# Designing a minibinder for the ribonuclease P protein component

The target is the ribonuclease P protein component from Chitinophagaceae.

Target sequence: MAKPFGLGKKEKLKSRKQIDTLFASGKSFTVFPIRVTYRFVSSADEHHAQIGVTVSKRYFKKAVDRNKVKRLLREAYRLQKAELAGQLQQSKLKAYLFFIYTDKTIASFDVFKTAMSACLRKLQNKLATVHEDTV

Starting binder: MSFNELFNEGMKVALKVLDEPEKEDKHFDEFKEKFKDQASKKDIQEVKEIIKDIIEDMMEELQ

Structure prediction before any mutation:
Amino acid sequence: MAKPFGLGKKEKLKSRKQIDTLFASGKSFTVFPIRVTYRFVSSADEHHAQIGVTVSKRYFKKAVDRNKVKRLLREAYRLQKAELAGQLQQSKLKAYLFFIYTDKTIASFDVFKTAMSACLRKLQNKLATVHEDTV
Amino acid sequence: MSFNELFNEGMKVALKVLDEPEKEDKHFDEFKEKFKDQASKKDIQEVKEIIKDIIEDMMEELQ
């Protein structure tokens, strides 16, 4: 069964060039328990977000727990990404996003959804400001 | 120097480590030395730990 809010392979940070752009010049903010690093770039042909996720090995020694946190981050993003995606298409921009989980325990999915919703809202506001400031 | 600013500099260190994984300790030692007078030792160590986690996850995701 196809998922209505899928996270396709082109929506994942996959190339070293994309990583270079984000890590060299990205900006950050936190909505606990999620930290976001982001960069908006002009694009000639693709206007969507590409994301990566990470979780602390210091706090989560078991791979199963780390994979669960990563899955919850991706799921929270996947369910709520549509408005940002539409904004990127309208602005003809690509976004590189990196979500970092900063808590020591695995929160409920409602916590992930609420924090991600706030993160995406902040990204939308930042995107509107970048669009208005560009020449 | 704010924590967010130090963190952004730490992300640049991640790029160096991705290029030269065998020199990870050297790159982090250079990071600590560069920012020792601009940020607390606690903040530098915290950024280093987060950046190490990011590097490991990025290597897994970038396969």
């Amino acid at each position: 069964m196809a998922k209505p809010f899928g996270l396709g392979k082109k929506e994942k940070l996959k190339s070293r060039k994309q990583i270079d752009t984000l890590f060299a010049s990205g900006k950050s903010f936190t909505v606990f328990p999620i930290r976001v690093t982001y960069r908006f770039v002009s694009s000639a042909d693709e206007h969507h977000a590409q994301i990566g996720v990470t979780v602390s090995k210091r706090y989560f020694k078991k791979a199963v727990d780390r994979n669960k946190v990563k899955r919850l981050l991706r799921e929270a993003y996947r369910l709520q990404k549509a408005e940002l995606a539409g904004q990127l298409q309208q602005s003809k921009l690509k976004a590189y996003l990196f979500f970092i989980y900063t808590d020591k325990t695995i929160a409920s999915f409602d916590v992930f959804k609420t924090a991600m919703s706030a993160c995406l809202r902040k990204l939308q506001n930042k995107l509107a400001t970048v669009h208005e400031d560009t020449v | 120097m704010s924590f967010n600013e130090l963190f952004n500099e730490g992300m640049k260190v991640a790029l160096k480590v991705l290029d030269e994984p065998e020199k990870e300790d050297k790159h982090f030692d250079e990071f600590k030395e560069k920012f020792k007078d601009q940020a607390s030792k606690k903040d530098i160590q915290e950024v280093k730990e987060i950046i190490k986690d990011i590097i490991e996850d990025m290597m897994e995701e970038l396969q």

All structures and effects here are computed predictions, not measurements, and real binding may differ.

## The two helices around target Phe23

What happens with binder edits Leu18 to Asp and Asp53 to Thr? Leu18, in helix 1, grazes target Arg16 and Ile19. Asp53, in helix 3, hydrogen-bonds to target Ser56 and the Lys57 backbone.

Result: Computed binding goes down sharply from the start, with no reliable placement on the target. Losing the aspartate's hydrogen bonds may contribute.

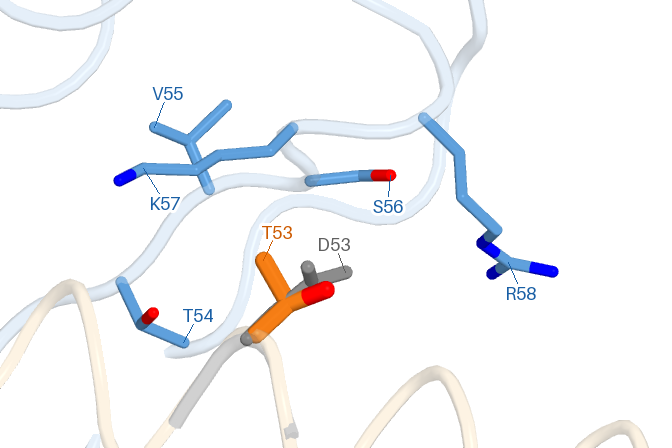
Asp53 to Thr on the earlier pose near target Ser56 and Lys57, with the old side chain gray, the new one orange and target residues blue. Here and below, any dashes link polar atoms that lie close in one sampled model; the discussion ignores those that don't recur across predictions.

How do Asn8 to Tyr and Leu18 to Phe fare? In helix 1, Asn8 hydrogen-bonds to target Ser28, while Leu18 lightly touches target Arg16 and Ile19.

Result: Predicted affinity falls. The pose is too uncertain to show which new ring, if either alone, is responsible.

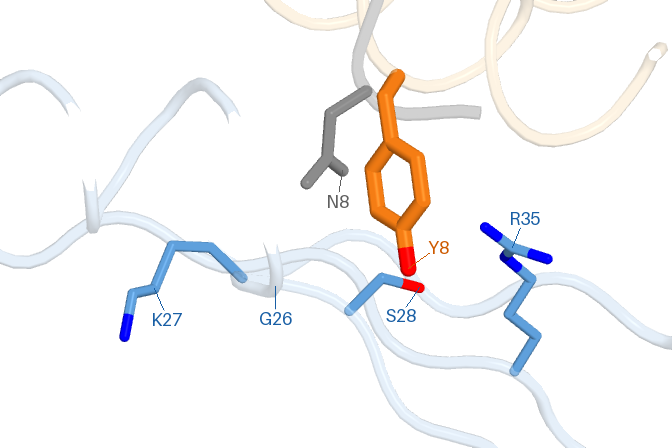
Asn8 to Tyr beside target Gly26, Lys27 and Ser28.

What about Met11 to Ile, Asp53 to Phe and Met58 to Trp? Both methionines rest on target Phe23, with Met11 (helix 1) also reaching Thr37 and Met58 (helix 3) reaching Ile19 and Phe98. Asp53 bonds to the target's Ser56–Lys57 loop.

Result: The predicted loss is large, and no dependable pose emerges. The bulky rings may crowd helix 3 off the surface.

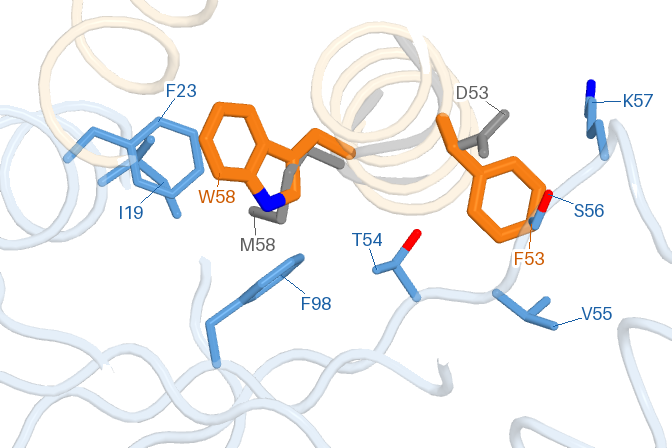
Asp53 to Phe and Met58 to Trp, overlaid on the earlier pose near target Phe23, Ser56 and Phe98.

What follows from Leu15 to Asp, Glu46 to Gln and Leu62 to Met? Leu15, in helix 1, lies against target Ile19, Asp20, Phe23 and Ala24. In helix 3, Glu46 skims target Tyr59, and Leu62 skims target Lys14 and Ile19.

Result: The predicted effect is strongly negative, and the placement is uncertain. A plausible cause is putting a negative charge on a mostly nonpolar patch beside target Asp20.

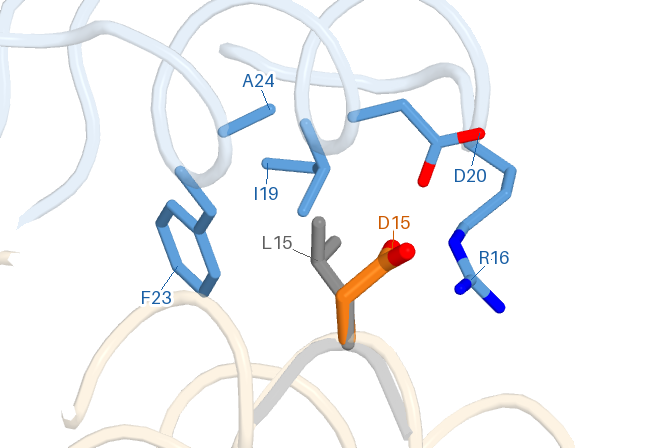
Leu15 to Asp, overlaid on the earlier pose near target Ile19, Asp20 and Phe23.

What do Met11 to Asn and Met58 to Leu do? Met11 touches target Phe23 and Thr37, and Met58 sits among target Ile19, Phe23 and Phe98.

Result: Predicted affinity rises greatly, and this variant becomes the current lead. Asn11 keeps the Phe23 contact, Leu58 keeps all three partners, and binder Leu18 settles against target Arg16. Leucine may fill the hydrophobic site with less flexibility to lose than methionine, though either edit could supply the gain.

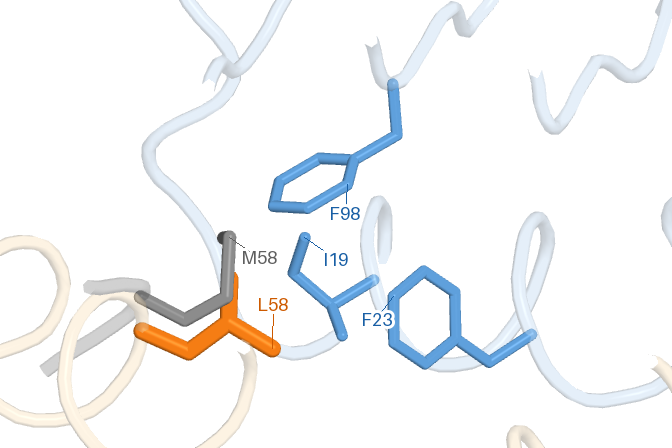
Met58 to Leu among target Ile19, Phe23 and Phe98.

## The polar borders near target Ser28 and Thr54

How does the current lead respond to Glu49 to Leu and Asp57 to Lys in helix 3? Glu49 forms a salt bridge with target Arg58. Asp57 forms one with target Lys70 and hydrogen-bonds to target Thr54.

Result: Computed binding is about unchanged, and neither edit is kept. Leu49 still touches target Arg58. Lys57 bonds to the target's Val53 backbone and lies along Thr54 and Phe98, perhaps offsetting the lost salt bridges and repulsion from target Lys70 and Arg74.

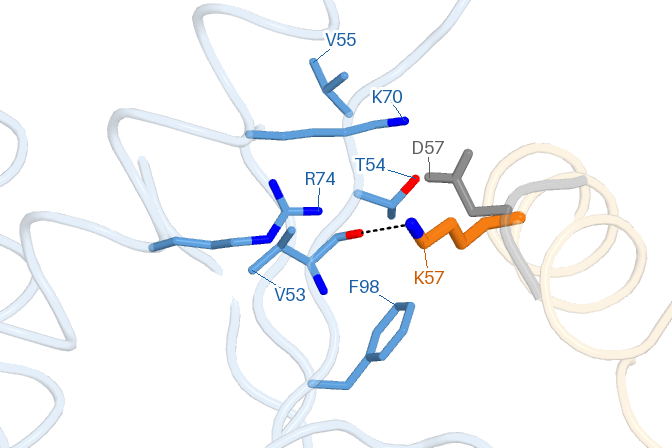
Asp57 to Lys near target Val53, Thr54, Lys70 and Arg74.

What comes of Asn8 to Val, Ala14 to Ile and Glu60 to Tyr? Asn8 bonds to target Ser28, Ala14 (helix 1) touches target Phe23, and Glu60 (helix 3) pairs with target Lys57.

Result: There is a predicted gain, and all three edits join the current lead. Val8 only brushes the target and Tyr60 has no lasting contact, while binder Asn4 now bonds to the target's Ser28 backbone. Ile14 may cover Phe23 better than alanine, but its contribution is not isolated.

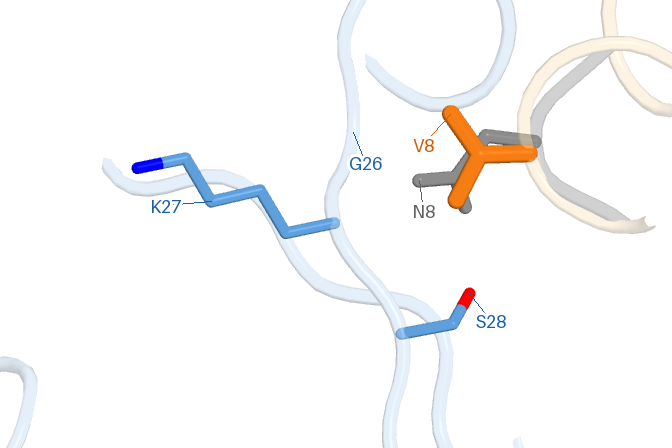
Asn8 to Val beside target Gly26, Lys27 and Ser28.

What does Asp53 to Gln do alone? Asp53 now rests on target Ser56 and bonds to the Lys57 backbone.

Result: Predicted affinity falls steeply. Gln53 touches target Val55, Ser56 and Lys57 but loses the hydrogen bond. A short, negative side chain probably suits this positively charged loop better.

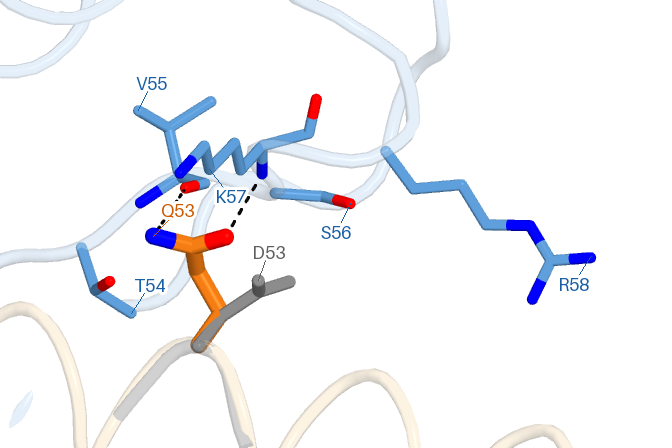
Asp53 to Gln beside target Val55, Ser56 and Lys57.

How do Asn4 to Asp and Asn11 to Val compare with the current lead? In helix 1, Asn4 bonds to the target's Ser28 backbone and Asn11 touches target Phe23.

Result: The pair is expected to hurt greatly. Asp4 trades its hydrogen bond for a salt bridge with target Arg35, and Val11 stays on Phe23. The trade may be unfavorable, or valine may suit the helix poorly.

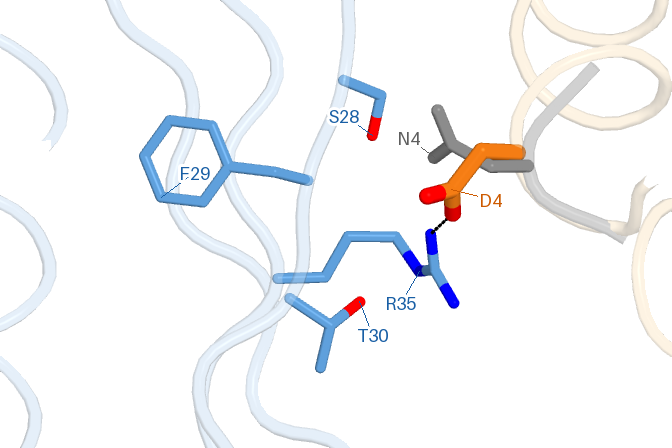
Asn4 to Asp near target Ser28 and Arg35.

## The hydrophobic patch and its flanks

What happens with Ile14 to Val and Leu58 to Phe? Both existing residues touch target Phe23, and Leu58 also meets target Ile19 and Phe98.

Result: Computed binding goes far down, leaving no trustworthy pose. Valine may cover too little of the patch, or phenylalanine may overfill its site.

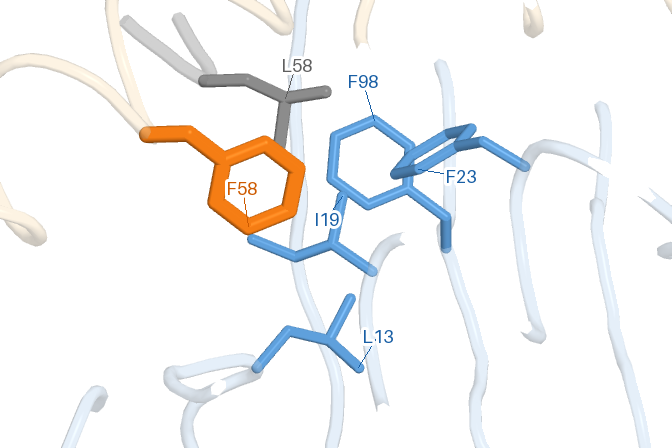
Leu58 to Phe among target Leu13, Ile19, Phe23 and Phe98.

What if Asn4 to Asp comes with Glu49 to Asp? Asn4 bonds to target Ser28, and Glu49 leans on target Arg58.

Result: The predicted effect is negative, despite salt bridges from Asp4 to target Arg35 and Asp49 to target Arg58. These may not repay the lost backbone bond and binder Ile54's lost contact with target Thr54.

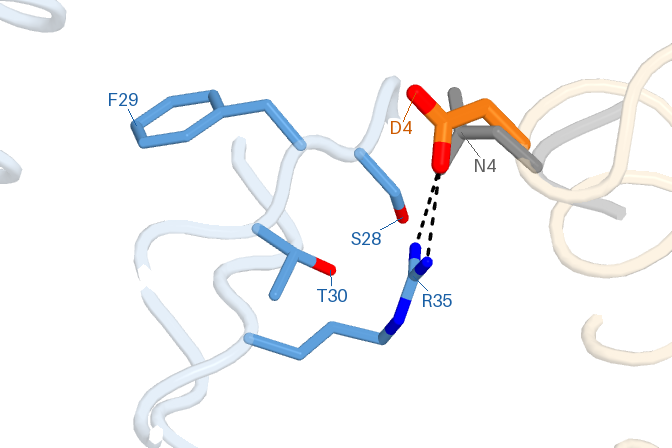
Asn4 to Asp with target Ser28, Phe29, Thr30 and Arg35.

How do Leu15 to Phe, Asp19 to Pro and Asp53 to Pro fare? Leu15 touches target Asp20 and Ala24, and its backbone bonds to target Arg16. Asp19 (helix 1) pairs with that arginine, and Asp53 holds the target's Lys57 backbone.

Result: A large predicted loss follows, with no clear placement. Proline lacks the backbone hydrogen that helices rely on, so both helices may be distorted.

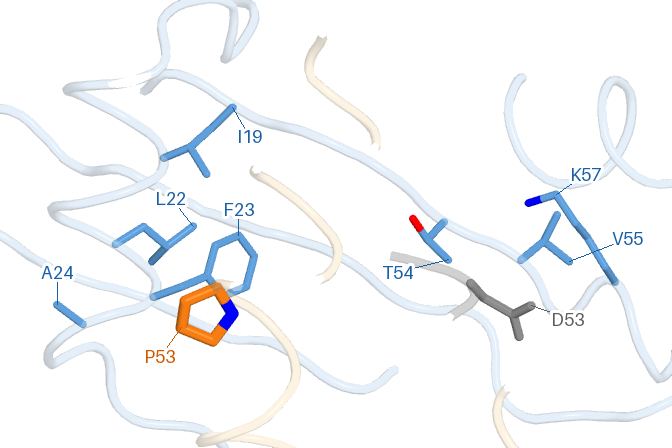
Asp53 to Pro, overlaid on the earlier pose with target Thr54, Val55 and Lys57.

What about Asp19 to Glu and Leu58 to Pro? Asp19 pairs with target Arg16, and Leu58 nestles against target Ile19, Phe23 and Phe98.

Result: Predicted affinity falls sharply. The binder shifts, neither new residue holds a stable contact, and binder Asn4 and Phe7 leave target Ser28. Proline plausibly disrupts both helix 3 and its hydrophobic packing.

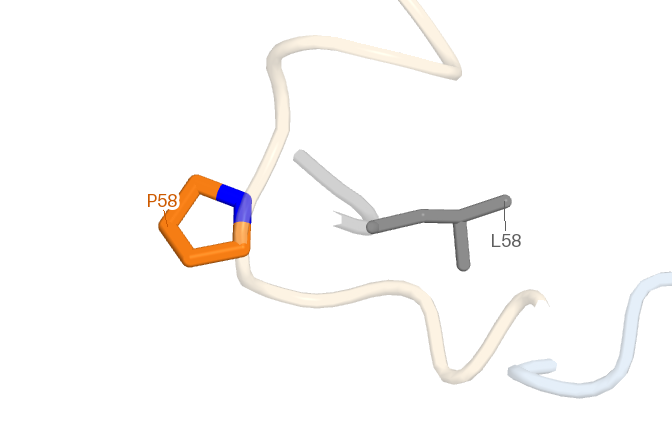
Leu58 to Pro, with the old binder overlaid on the new pose.

## Contacts with the target's lysines and arginines

What does Glu61 to Ile do? Glu61, in helix 3, has no consistent partner on the target.

Result: Computed binding goes up, and the edit enters the current lead. Ile61 lies against target Lys14, and binder Leu62 gains contact with target Arg16. Isoleucine probably benefits from the nonpolar stretch of the lysine side chain.

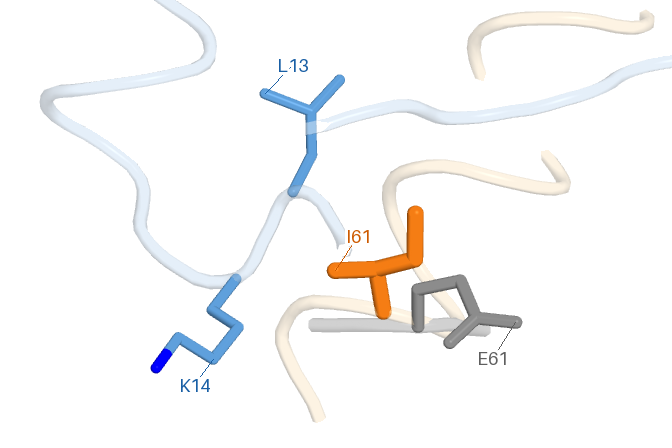
Glu61 to Ile beside target Leu13 and Lys14.

How does Asp57 to Trp fare? Asp57 hydrogen-bonds to target Thr54 and pairs with target Lys70.

Result: This edit is expected to hurt badly. Trp57 touches target Gly52 and Phe98 and bonds to the Val53 backbone, but binder Leu15, Glu46 and Ile54 each lose a contact. The Lys57 variant gives up the same aspartate bonds without a net predicted loss, so the rigid ring's bulk may be the problem.

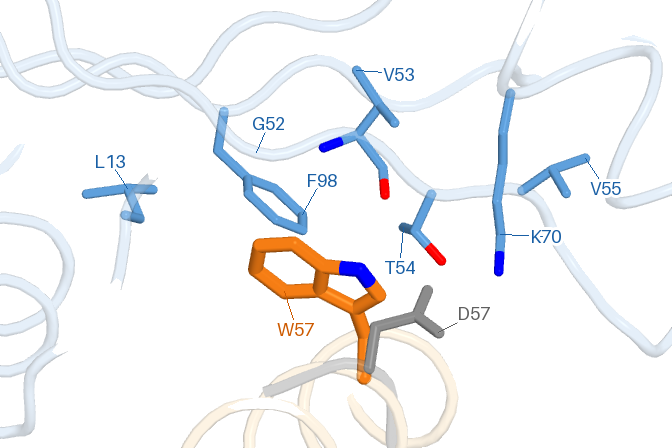
Asp57 to Trp near target Gly52, Val53, Lys70 and Phe98.

What follows from Phe7 to Trp, Glu56 to Gln and Leu58 to Met? Phe7 (helix 1) covers target Ser28, Arg35 and Ile100, Glu56 (helix 3) pairs with target Lys57, and Leu58 fills the hydrophobic patch.

Result: The predicted effect is strongly negative. Trp7 adds a hydrogen bond to target Thr37, Gln56 replaces the salt bridge with a hydrogen bond, and Met58 touches only target Ile19. Thinner packing at the patch may contribute.

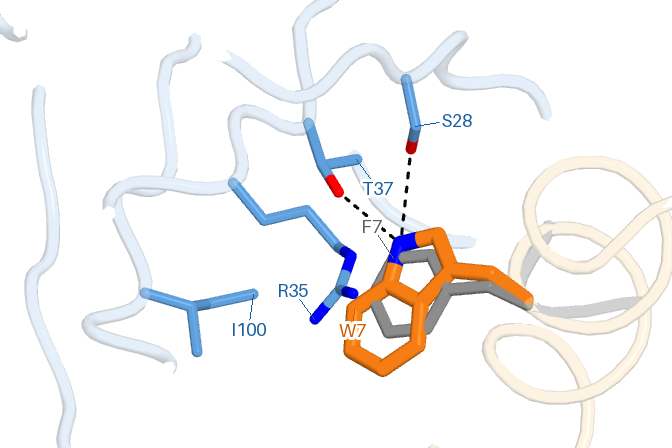
Phe7 to Trp among target Ser28, Arg35, Thr37 and Ile100.

What comes of Asn4 to Asp, Asp19 to Glu and Ile61 to Ala? The existing residues contact target Ser28, Arg16 and Lys14, respectively.

Result: The predicted loss is large. Glu19 preserves the salt bridge, but Asp4 only grazes the target and Ala61 loses Lys14. Loosening both helices is a likely explanation.

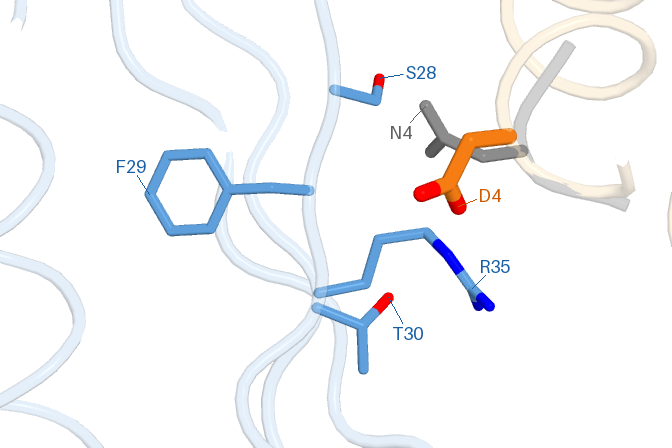
Asn4 to Asp beside target Ser28, Thr30 and Arg35.

What do Leu18 to His, Asp19 to Pro and Glu56 to Met do? Leu18 and Asp19 both engage target Arg16, and Glu56 pairs with target Lys57.

Result: Computed binding goes down steeply, and the pose is unresolved. Removing acidic partners for the target's positive charges may be responsible, as may the proline.

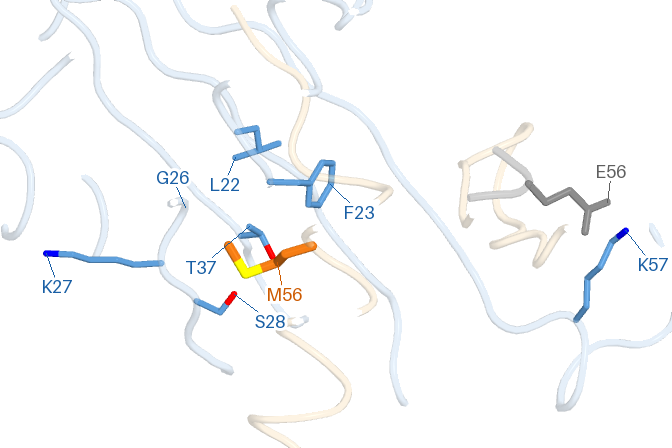
Glu56 to Met, overlaid on the earlier pose with target Phe23, Ser28 and Lys57.

## What the whole interface favors

The best design overall carries Asn8 to Val, Met11 to Asn, Ala14 to Ile, Met58 to Leu, Glu60 to Tyr and Glu61 to Ile. Its predicted gain over the start is large, and its interface is modelled with confidence.

Final binder: MSFNELFVEGNKVILKVLDEPEKEDKHFDEFKEKFKDQASKKDIQEVKEIIKDIIEDLMYILQ

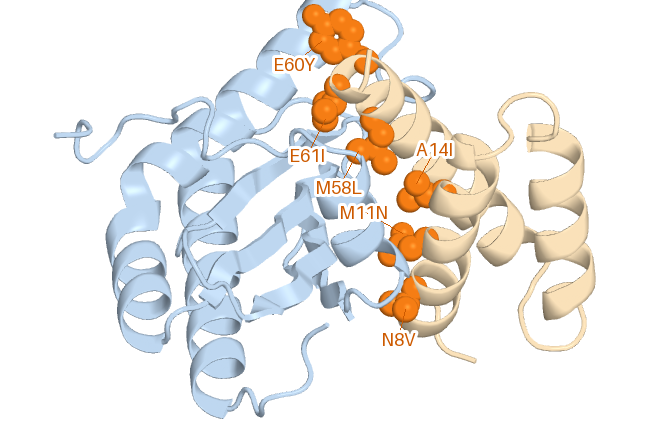
The final complex, with the target pale blue, the binder pale orange and side chains that differ from the start as orange spheres.

The predictions favor medium-sized hydrophobic side chains around target Phe23: binder Ile14, Leu15, Ile54 and Leu58, accompanied by Asn11. Binder Phe3 and Phe7 cover target Arg35, while Leu18, Ile61 and Leu62 extend the packing toward target Lys14 and Arg16.

At the borders, they favor binder Asn4 against target Ser28 and a short Asp53 against target Ser56. Acidic residues at binder positions 19, 46, 56 and 57 pair with target Arg16, Arg58, Lys57 and Lys70, respectively, although one variant tolerates lysine at 57.

The clearest things to avoid are glutamine at binder position 53 and tryptophan at 57, each a large predicted loss alone. Combined edits also argue, less directly, against prolines in the contacting helices, aromatic rings at 58, and aspartate at 4 or 15.